Mutating an antibody Fv against a glutaredoxin family protein

The target is a glutaredoxin family protein from Acidobacteriota, possibly a single domain of it. Every structure and every change in binding described here is a computed prediction, not a measurement.

Target sequence: MTLPEVVIYSKPECCLCDQAEEQLKRLQARHKFVLRKINILEDLAAYRALKDEIPVIFVNGRKAFKYRLDEKQFVRLLEAD

Starting design: VH: QVQLVQSGAEVKKPGSSVKVSCKASGGTRSLFLISWVRQAPGQGLEWMGWIVVHNGRTNYAQKFQGRVIITADESSNTAYMELNSLKSEDTAVYYCAKLYIFQAGDSIILLYQREIIWGQGTMVTVSS VL: DIVLTQTPLSLPVSLGDQASISCRSSQSLLDDDDYSELHWYLQKPGQSPKLLIYKISKRASGVPDRFSGSGSGTDFTLKISRVEAEDLGVYFCSQEDSKNRFTFGAGTKLELK

Predicted complex (target, then binder):
């Protein structure tokens, strides 16, 4: 059984990134998914594509949120998949 | 485990076409592309193109533009590579590879943190 | 249009040796609007290629830490600190451009003396 894969693209010294990551960690206590954090400053392709949208959250490879996470929508995406 | 199984070896005459299949087993929720790479006997690797399976978007190497057609059938999880107007120099092993992606608008980000899965290769021999 | 030149084309070694393989690009991979990323693949005899190093220095899943990659601009190096029998095969450098298109170097065959 494959759990949903949730990836947050972030960068250092980013308050919104920290807030989104903490939000995802709290949701992970109640919902099963894999969480991966990627620093765009270490990834040139991600930097070019996403630098103006950080934090950006992908669920199973599809962009789901940018800047702020909506928890109700997030849970629906986890369950739809 | 996820595997890619390619169609069997083929012997073709110059001027004809070949269509190689690449079937992914073991379903996934994640988006991916299927890339095609060939290797002539005793030679290096040559990228031909790829297809994003869920939406059919393709990208072709300039050398093969106009001769190669890459397609996918999402319902059967199978990609195809068709090479037209075959010449003897097209004799090669043809590989498919599965790479996970993130789709960010028009941009594609390859996820190298996950394993690239390769097919076993398909030998295509072009001779008269 | 980026050409990758690998040296040497053949690298005879004894088990336990350090090995070093060079990849030189015809133009800088980090310099401008059309930057590229550099990767390394290993192909063992009779097998499909496998990703070894991505984005210059990052080891792919399951790749031992005896493999390391480095470089910038036009000059890139793959090093193996202690060659093992399972490391024998052909090493290819590859570039991925900003549109996810690929080219490969000609390969370096790592083989026993």
């Amino acid at each position: 059984m494959t759990l949903p894969e949730v990836v947050i693209y972030s960068k250092p010294e980013c308050c919104l990134c920290d807030q989104a990551e903490e939000q995802l960690k709290r949701l992970q206590a109640r919902h099963k998914f894999v969480l991966r954090k990627i620093n765009i400053l270490e990834d040139l392709a991600a930097y070019r594509a996403l630098k103006d949208e950080i934090p950006v959250i992908f669920v199973n490879g599809r962009k789901a949120f940018k800047y702020r996470l909506d928890e109700k929508q997030f849970v629906r995406l986890l369950e739809a998949d | 485990q996820v595997q890619l199984v390619q169609s069997g070896a083929e012997v073709k005459k110059p001027g004809s076409s070949v269509k190689v299949s690449c079937k992914a087993s073991g379903g996934t929720r994640s988006l991916f592309l299927i890339s095609w790479v060939r290797q002539a006997p005793g030679q290096g690797l040559e990228w031909m193109g790829w297809i994003v399976v869920h939406n059919g978007r393709t990208n072709y190497a300039q050398k093969f533009q106009g001769r190669v057609i890459i397609t996918a059938d999402e319902s059967s999880n199978t990609a195809y590579m068709e090479l037209n107007s075959l010449k003897s120099e097209d004799t090669a092993v043809y590989y498919c590879a599965k790479l996970y992606i993130f789709q960010a608008g028009d941009s594609i980000i390859l996820l190298y943190q996950r394993e690239i899965i390769w097919g076993q290769g398909t030998m295509v021999t072009v001779s008269s | 249009d980026i050409v990758l030149t690998q040296t040497p084309l053949s690298l005879p070694v004894s088990l336990g040796d350090q090995a070093s393989i060079s990849c030189r690009s015809s133009q800088s991979l980090l310099d401008d609007d059309d930057y590229s990323e550099l990767h390394w693949y290993l192909q063992k005899p009779g097998q499909s290629p496998k990703l070894l190093i991505y984005k210059i220095s990052k080891r792919a899943s399951g790749v031992p830490d005896r493999f390391s990659g480095s470089g910038s601009g036009t000059d890139f190096t793959l090093k193996i600190s202690r060659v093992e029998a399972e490391d024998l095969g052909v090493y290819f450098c590859s570039q991925e451009d900003s549109k996810n298109r690929f080219t490969f170097g000609a390969g370096t065959k790592l083989e026993l003396k």

Heavy and light chain residues carry the prefixes H: and L:, and target residues have none. Numbering runs sequentially along each chain and follows no antibody scheme.

In the starting design, CDR-H3 lays H:F102 against target V7, Y9, F58 and G61, while H:I109 rests on the helix residues A49 and L50 and H:R114 forms a salt bridge with E5. In CDR-H1, H:R29 reaches T2, P4 and N60, and H:L31 covers G61 and R62. The light chain meets the stretch from E42 to R48. Each trial mutates the best design so far, called the incumbent, and is judged against it.

Trial 1. H:Q103G/L:S98N is expected to be a weaker binder. H:Q103 makes a backbone-to-backbone hydrogen bond with G61, whereas L:S98 has no stable contact. The variant cannot be placed reliably on the target. Glycine may make CDR-H3 too flexible, but the effects of the two mutations cannot be separated.

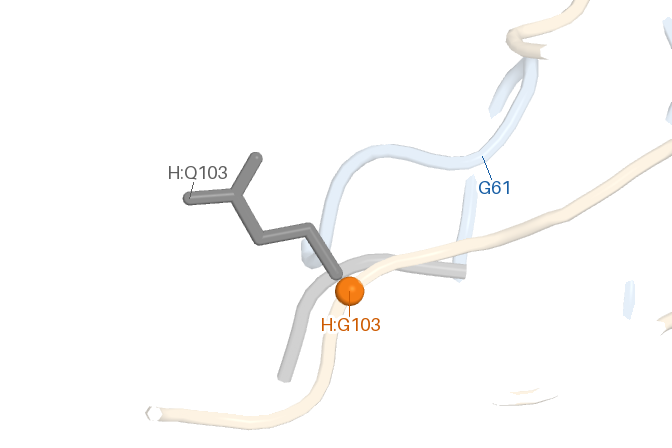
H:Q103G beside target G61, with the old side chain in gray, the new one in orange and the target in blue. Throughout, dashed lines are the polar contacts of just the one model drawn; the text counts only contacts that most of the models share.

Trial 2. L:K55Y also gives a weaker predicted binder. This CDR-L2 lysine forms a salt bridge with D43, which a neutral tyrosine cannot replace. Losing the charge pair is a plausible cause, although the variant's binding position is too uncertain to confirm it. The starting design remains the incumbent.

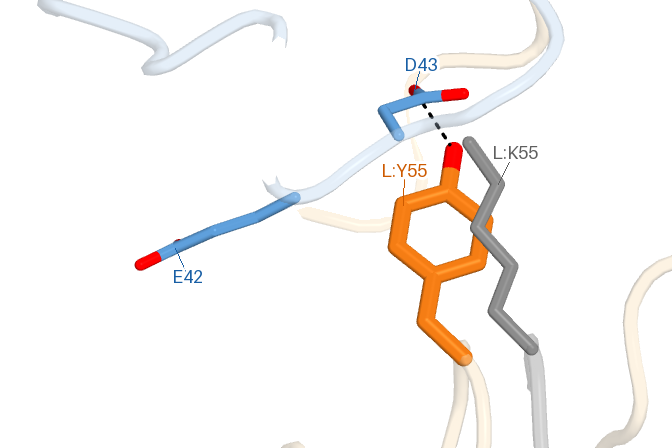
L:K55Y with target E42 and D43.

Trial 3. With H:T28I/H:I109L, the design is expected to be a stronger binder, and it becomes the incumbent. H:L109 keeps the isoleucine's contacts with A49 and L50 and adds A45 and A46, so branching farther from the backbone may suit this helix. Position H:28 has no stable contact before or after, but nearby the H:G27 backbone gains a hydrogen bond to T2 and H:S30 settles against N60. Either mutation could be responsible.

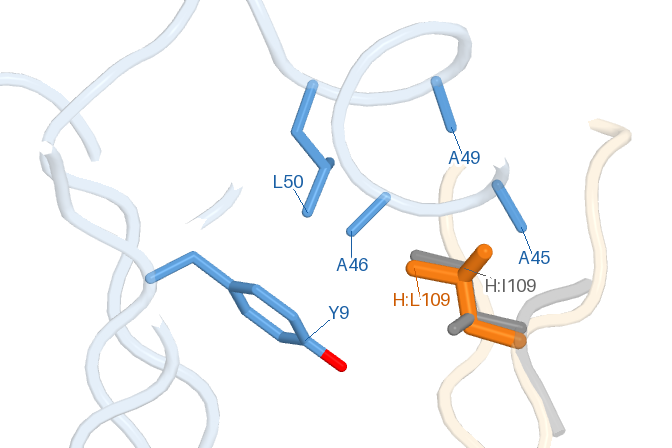
H:I109L with target Y9, A45, A46, A49 and L50.

Trial 4. H:Q113V yields a stronger predicted binder and is carried forward. The CDR-H3 glutamine only grazes R36 and I38, and valine makes no lasting contact, so the benefit is probably indirect. In CDR-H1, H:I28 now lies against E5, and H:S30 hydrogen bonds to E5 and the G61 backbone. Meanwhile H:L109 lets go of A45, A46 and L50, which suggests that the interface has shifted.

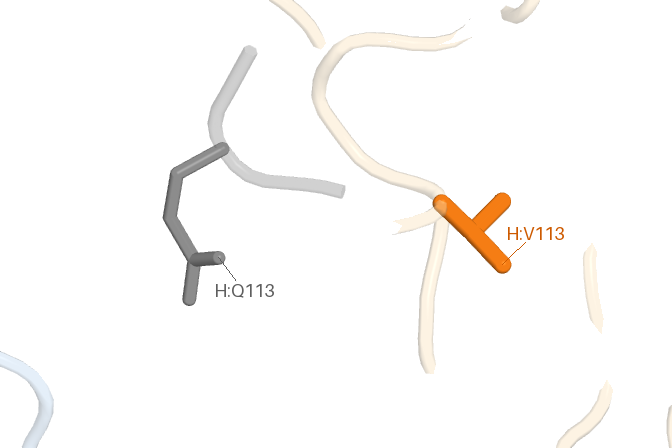
H:Q113V, with the old binder superimposed on the new pose and no target residue near enough to draw.

Trial 5. H:L110V is expected to be a much weaker binder. In the incumbent, this CDR-H3 leucine sits between Y9 on a strand and A45, A46 and L50 on the helix. Valine, one carbon shorter, holds none of these contacts and apparently cannot reach into the hydrophobic patch. The hydrogen bond from H:Y112 to R36 also disappears.

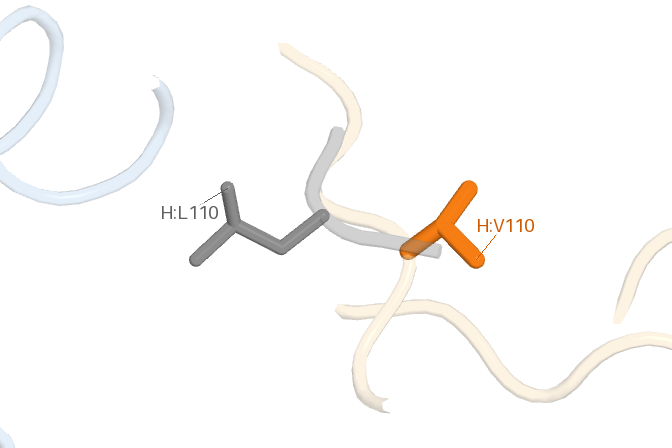
H:L110V, with the old binder overlaid on the new pose and no target residue within drawing range.

Trial 6. H:S30Y makes the predicted binding far weaker. Serine touches N60 and hydrogen bonds to E5 and the G61 backbone. Tyrosine leans on E5 and N60 but makes neither bond, and H:I28 loses E5. The site seems to need a small polar group, and new H:R29 contacts with the T2 backbone and D81 do not compensate.

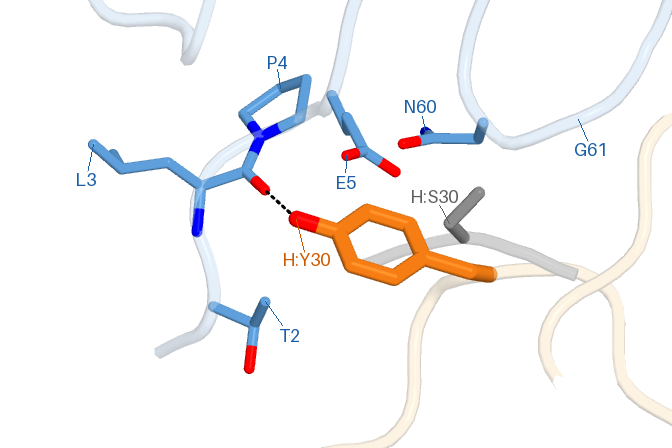
H:S30Y with target T2 through E5, N60 and G61.

Trial 7. H:Q103R is likewise expected to be a much weaker binder. The backbone bond to G61 survives, but arginine brings a positive charge close to R62, where repulsion is likely. Contacts also break elsewhere, between H:L31 and N60, H:Y112 and R36, and L:D32 and R48. A residue that binds through its backbone can still be sensitive to its side chain.

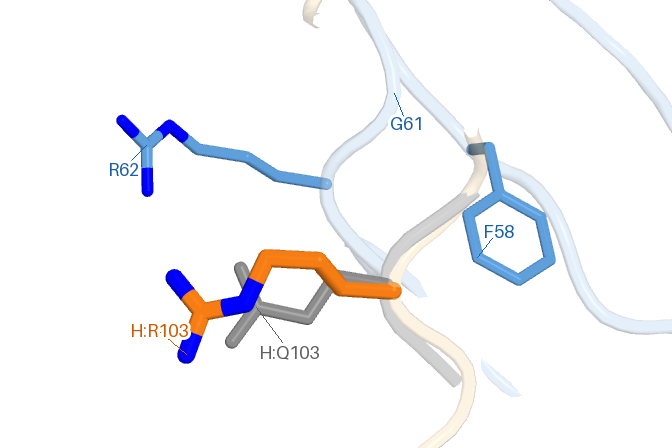
H:Q103R with target F58, G61 and R62.

Trial 8. For H:G26D/H:Y112H, the prediction is a weaker binder. H:G26 brushes T2, while the aspartate finds no stable partner. Histidine at H:112 preserves the tyrosine's hydrogen bond to R36 but loses the packing against it. H:S30 also drops its bond to G61, though H:R29 gains a salt bridge with D81. The cost could come from the smaller ring, a disturbed CDR-H1 or both.

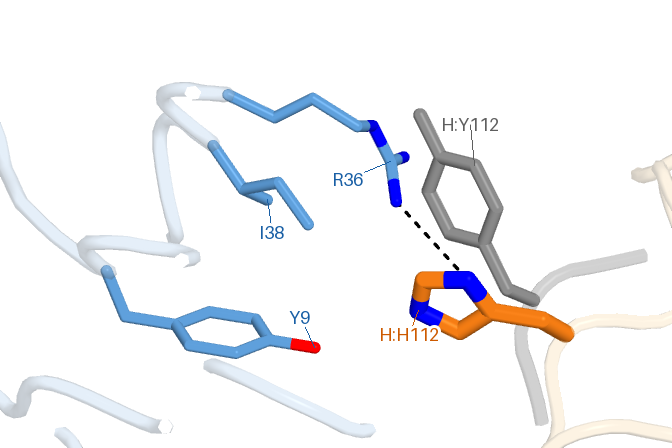
H:Y112H with target Y9, R36 and I38.

Trial 9. H:R29L is expected to bind far more weakly. The arginine bonds to T2 through its own backbone, lies along N60 and donates a hydrogen bond to the L78 backbone. Leucine has neither that reach nor a polar tip. This may explain the loss, but the variant has no dependable pose in which to check.

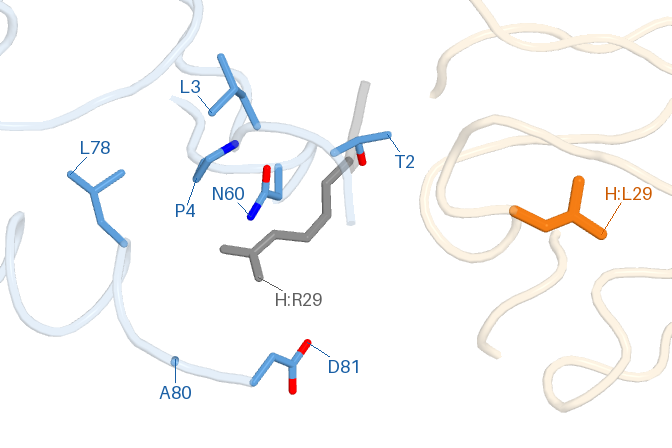
H:R29L overlaid on the earlier design's pose, with target residues including T2, P4, N60, L78 and D81.

Trial 10. L:D32E leaves predicted binding essentially unchanged, and the incumbent stays. This CDR-L1 position keeps its backbone hydrogen bond to R48, but glutamate does not reproduce the aspartate's salt bridge with that residue. The bridge therefore appears to contribute little, as is common for charge pairs exposed to water.

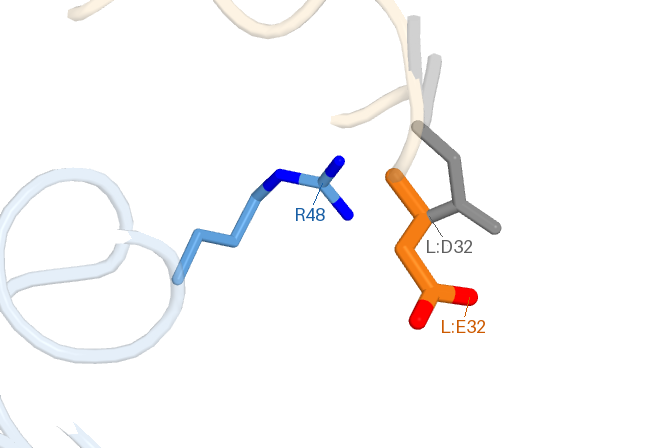
L:D32E beside target R48.

Trial 11. H:L31N produces a much weaker predicted binder. The leucine pairs its backbone with that of N60 and packs against G61 and R62. Asparagine is similar in size but polar, so nonpolar packing probably matters here. The variant's placement is too uncertain for its contacts to be read.

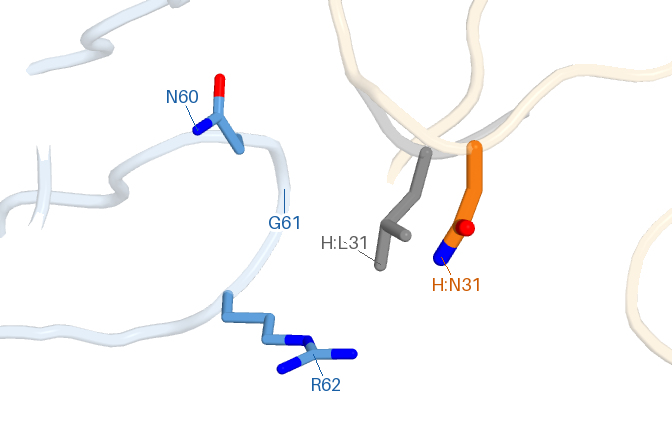
H:L31N with target N60, G61 and R62.

Trial 12. H:L110W is expected to be a far weaker binder. Tryptophan retains the leucine's contacts with Y9, A45, A46 and L50, adds A49 and hydrogen bonds to Y9. However, the H:A104 backbone loses its bond to K63, and L:Y35 comes away from R48. The bulky ring may fit at the expense of the surrounding interface. Together with the valine result, this suggests a site sized for leucine.

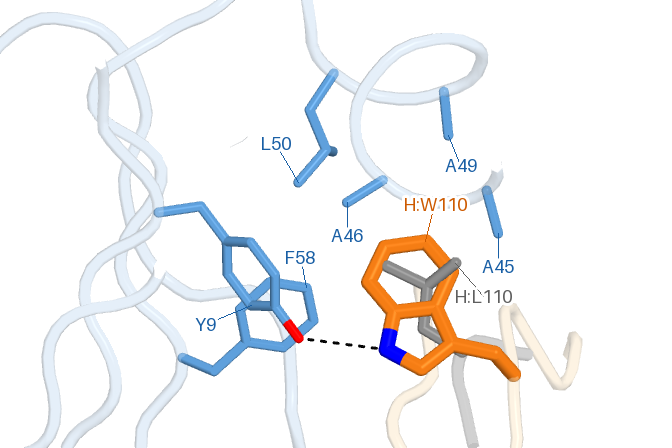
H:L110W with target Y9, A45, A46, A49, L50 and F58.

Trial 13. H:F102H is expected to be a much stronger binder and becomes the incumbent. Histidine keeps the phenylalanine's packing on V7, Y9 and F58 while adding hydrogen bonds to E5 and Y9. Its ring nitrogens plausibly satisfy polar groups that a phenyl ring can only cover. Elsewhere, H:R29 gains a backbone pairing with E5, and L:K58 trades its bond to the E42 backbone for a salt bridge. The hydrogen bonds from H:L31 to N60 and from H:Y112 to R36 are lost.

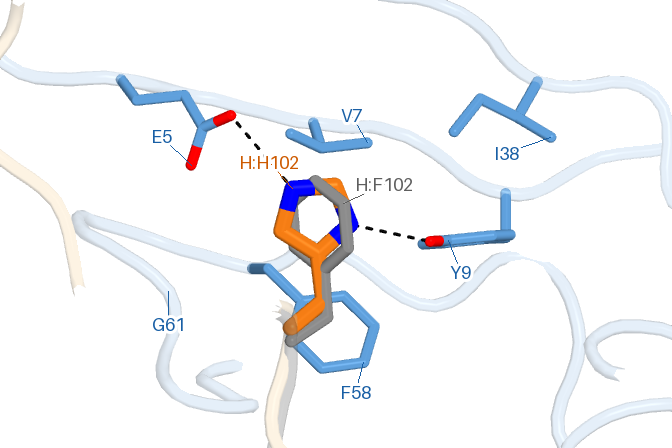
H:F102H with target E5, V7, Y9, I38, F58 and G61.

Trial 14. With L:Y35F, binding is expected to stay about the same, so the mutation is not kept. Phenylalanine rests on L44, A45 and R48 just as tyrosine does. The ring seems to do the work, with little help from the hydroxyl.

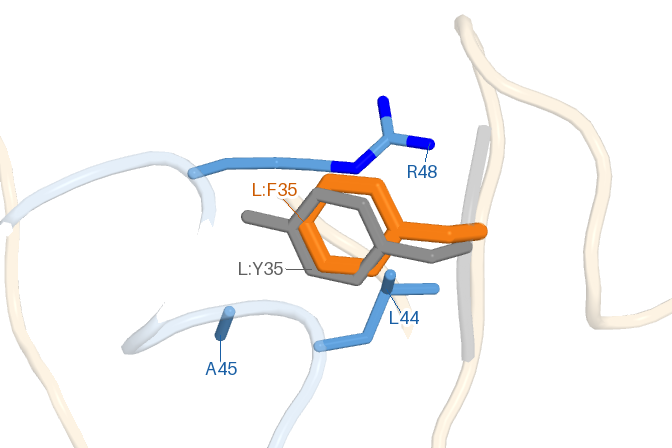
L:Y35F with target L44, A45 and R48.

Trial 15. H:I28N/L:D32S gives a much weaker predicted binder. H:I28 packs against E5 and V34, whereas asparagine only skims T2, L3 and E5. Next door, H:R29 loses its backbone pairing with L3 and E5, and H:S30 its packing on E5. Position L:32 goes from a marginal touch on R48 to a backbone hydrogen bond with it. The losses point toward CDR-H1, but neither mutation is tested alone.

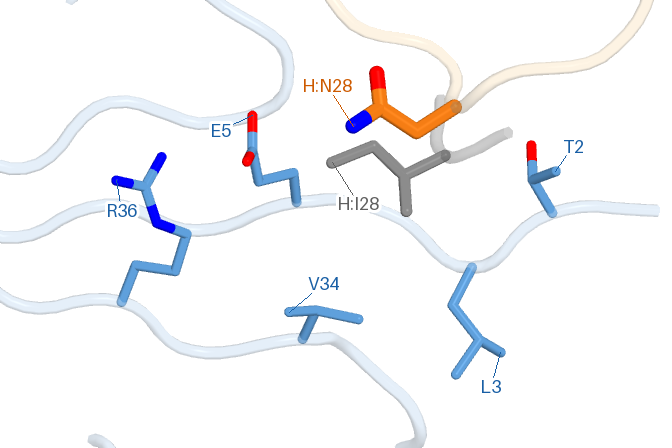
H:I28N with target T2, L3, E5, V34 and R36.

The best design is that of trial 13, which carries H:T28I/H:F102H/H:I109L/H:Q113V and an unchanged light chain. It is expected to be a much stronger binder than the starting design, and its interface is modelled with confidence.

Final design: VH: QVQLVQSGAEVKKPGSSVKVSCKASGGIRSLFLISWVRQAPGQGLEWMGWIVVHNGRTNYAQKFQGRVIITADESSNTAYMELNSLKSEDTAVYYCAKLYIHQAGDSILLLYVREIIWGQGTMVTVSS VL: DIVLTQTPLSLPVSLGDQASISCRSSQSLLDDDDYSELHWYLQKPGQSPKLLIYKISKRASGVPDRFSGSGSGTDFTLKISRVEAEDLGVYFCSQEDSKNRFTFGAGTKLELK

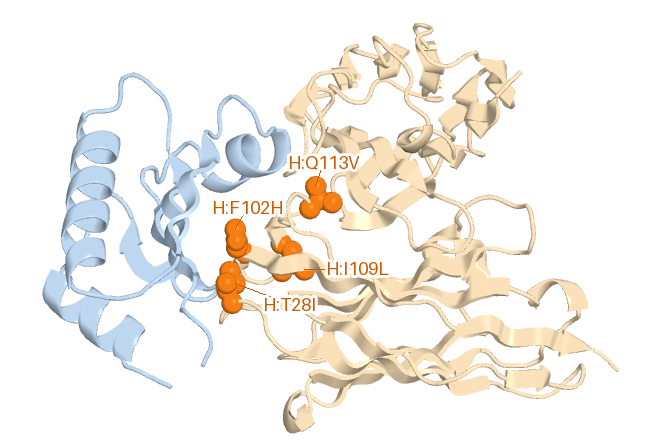
The final complex, with the target in pale blue, the binder in pale orange and the side chains that differ from the start as orange spheres.

Against this target, the predictions favor a CDR-H3 that matches both shape and polarity. Histidine at H:102 packs on the strands while bonding to E5 and Y9, and leucine at H:110 fits between Y9 and the helix, where smaller valine and larger tryptophan both fare badly. Valine is preferred to glutamine at H:113, apparently indirectly. Glutamine suits H:103, where a positive charge beside R62 is best avoided.

Along the target's N-terminal stretch and N60 to R62, the predictions favor a long hydrogen bond donor at H:29, a small polar residue at H:30, and a nonpolar side chain at H:31 and probably H:28. In the light chain, they favor keeping the positive charge of L:K55 opposite D43, while conservative changes at L:32 and L:35 make little difference.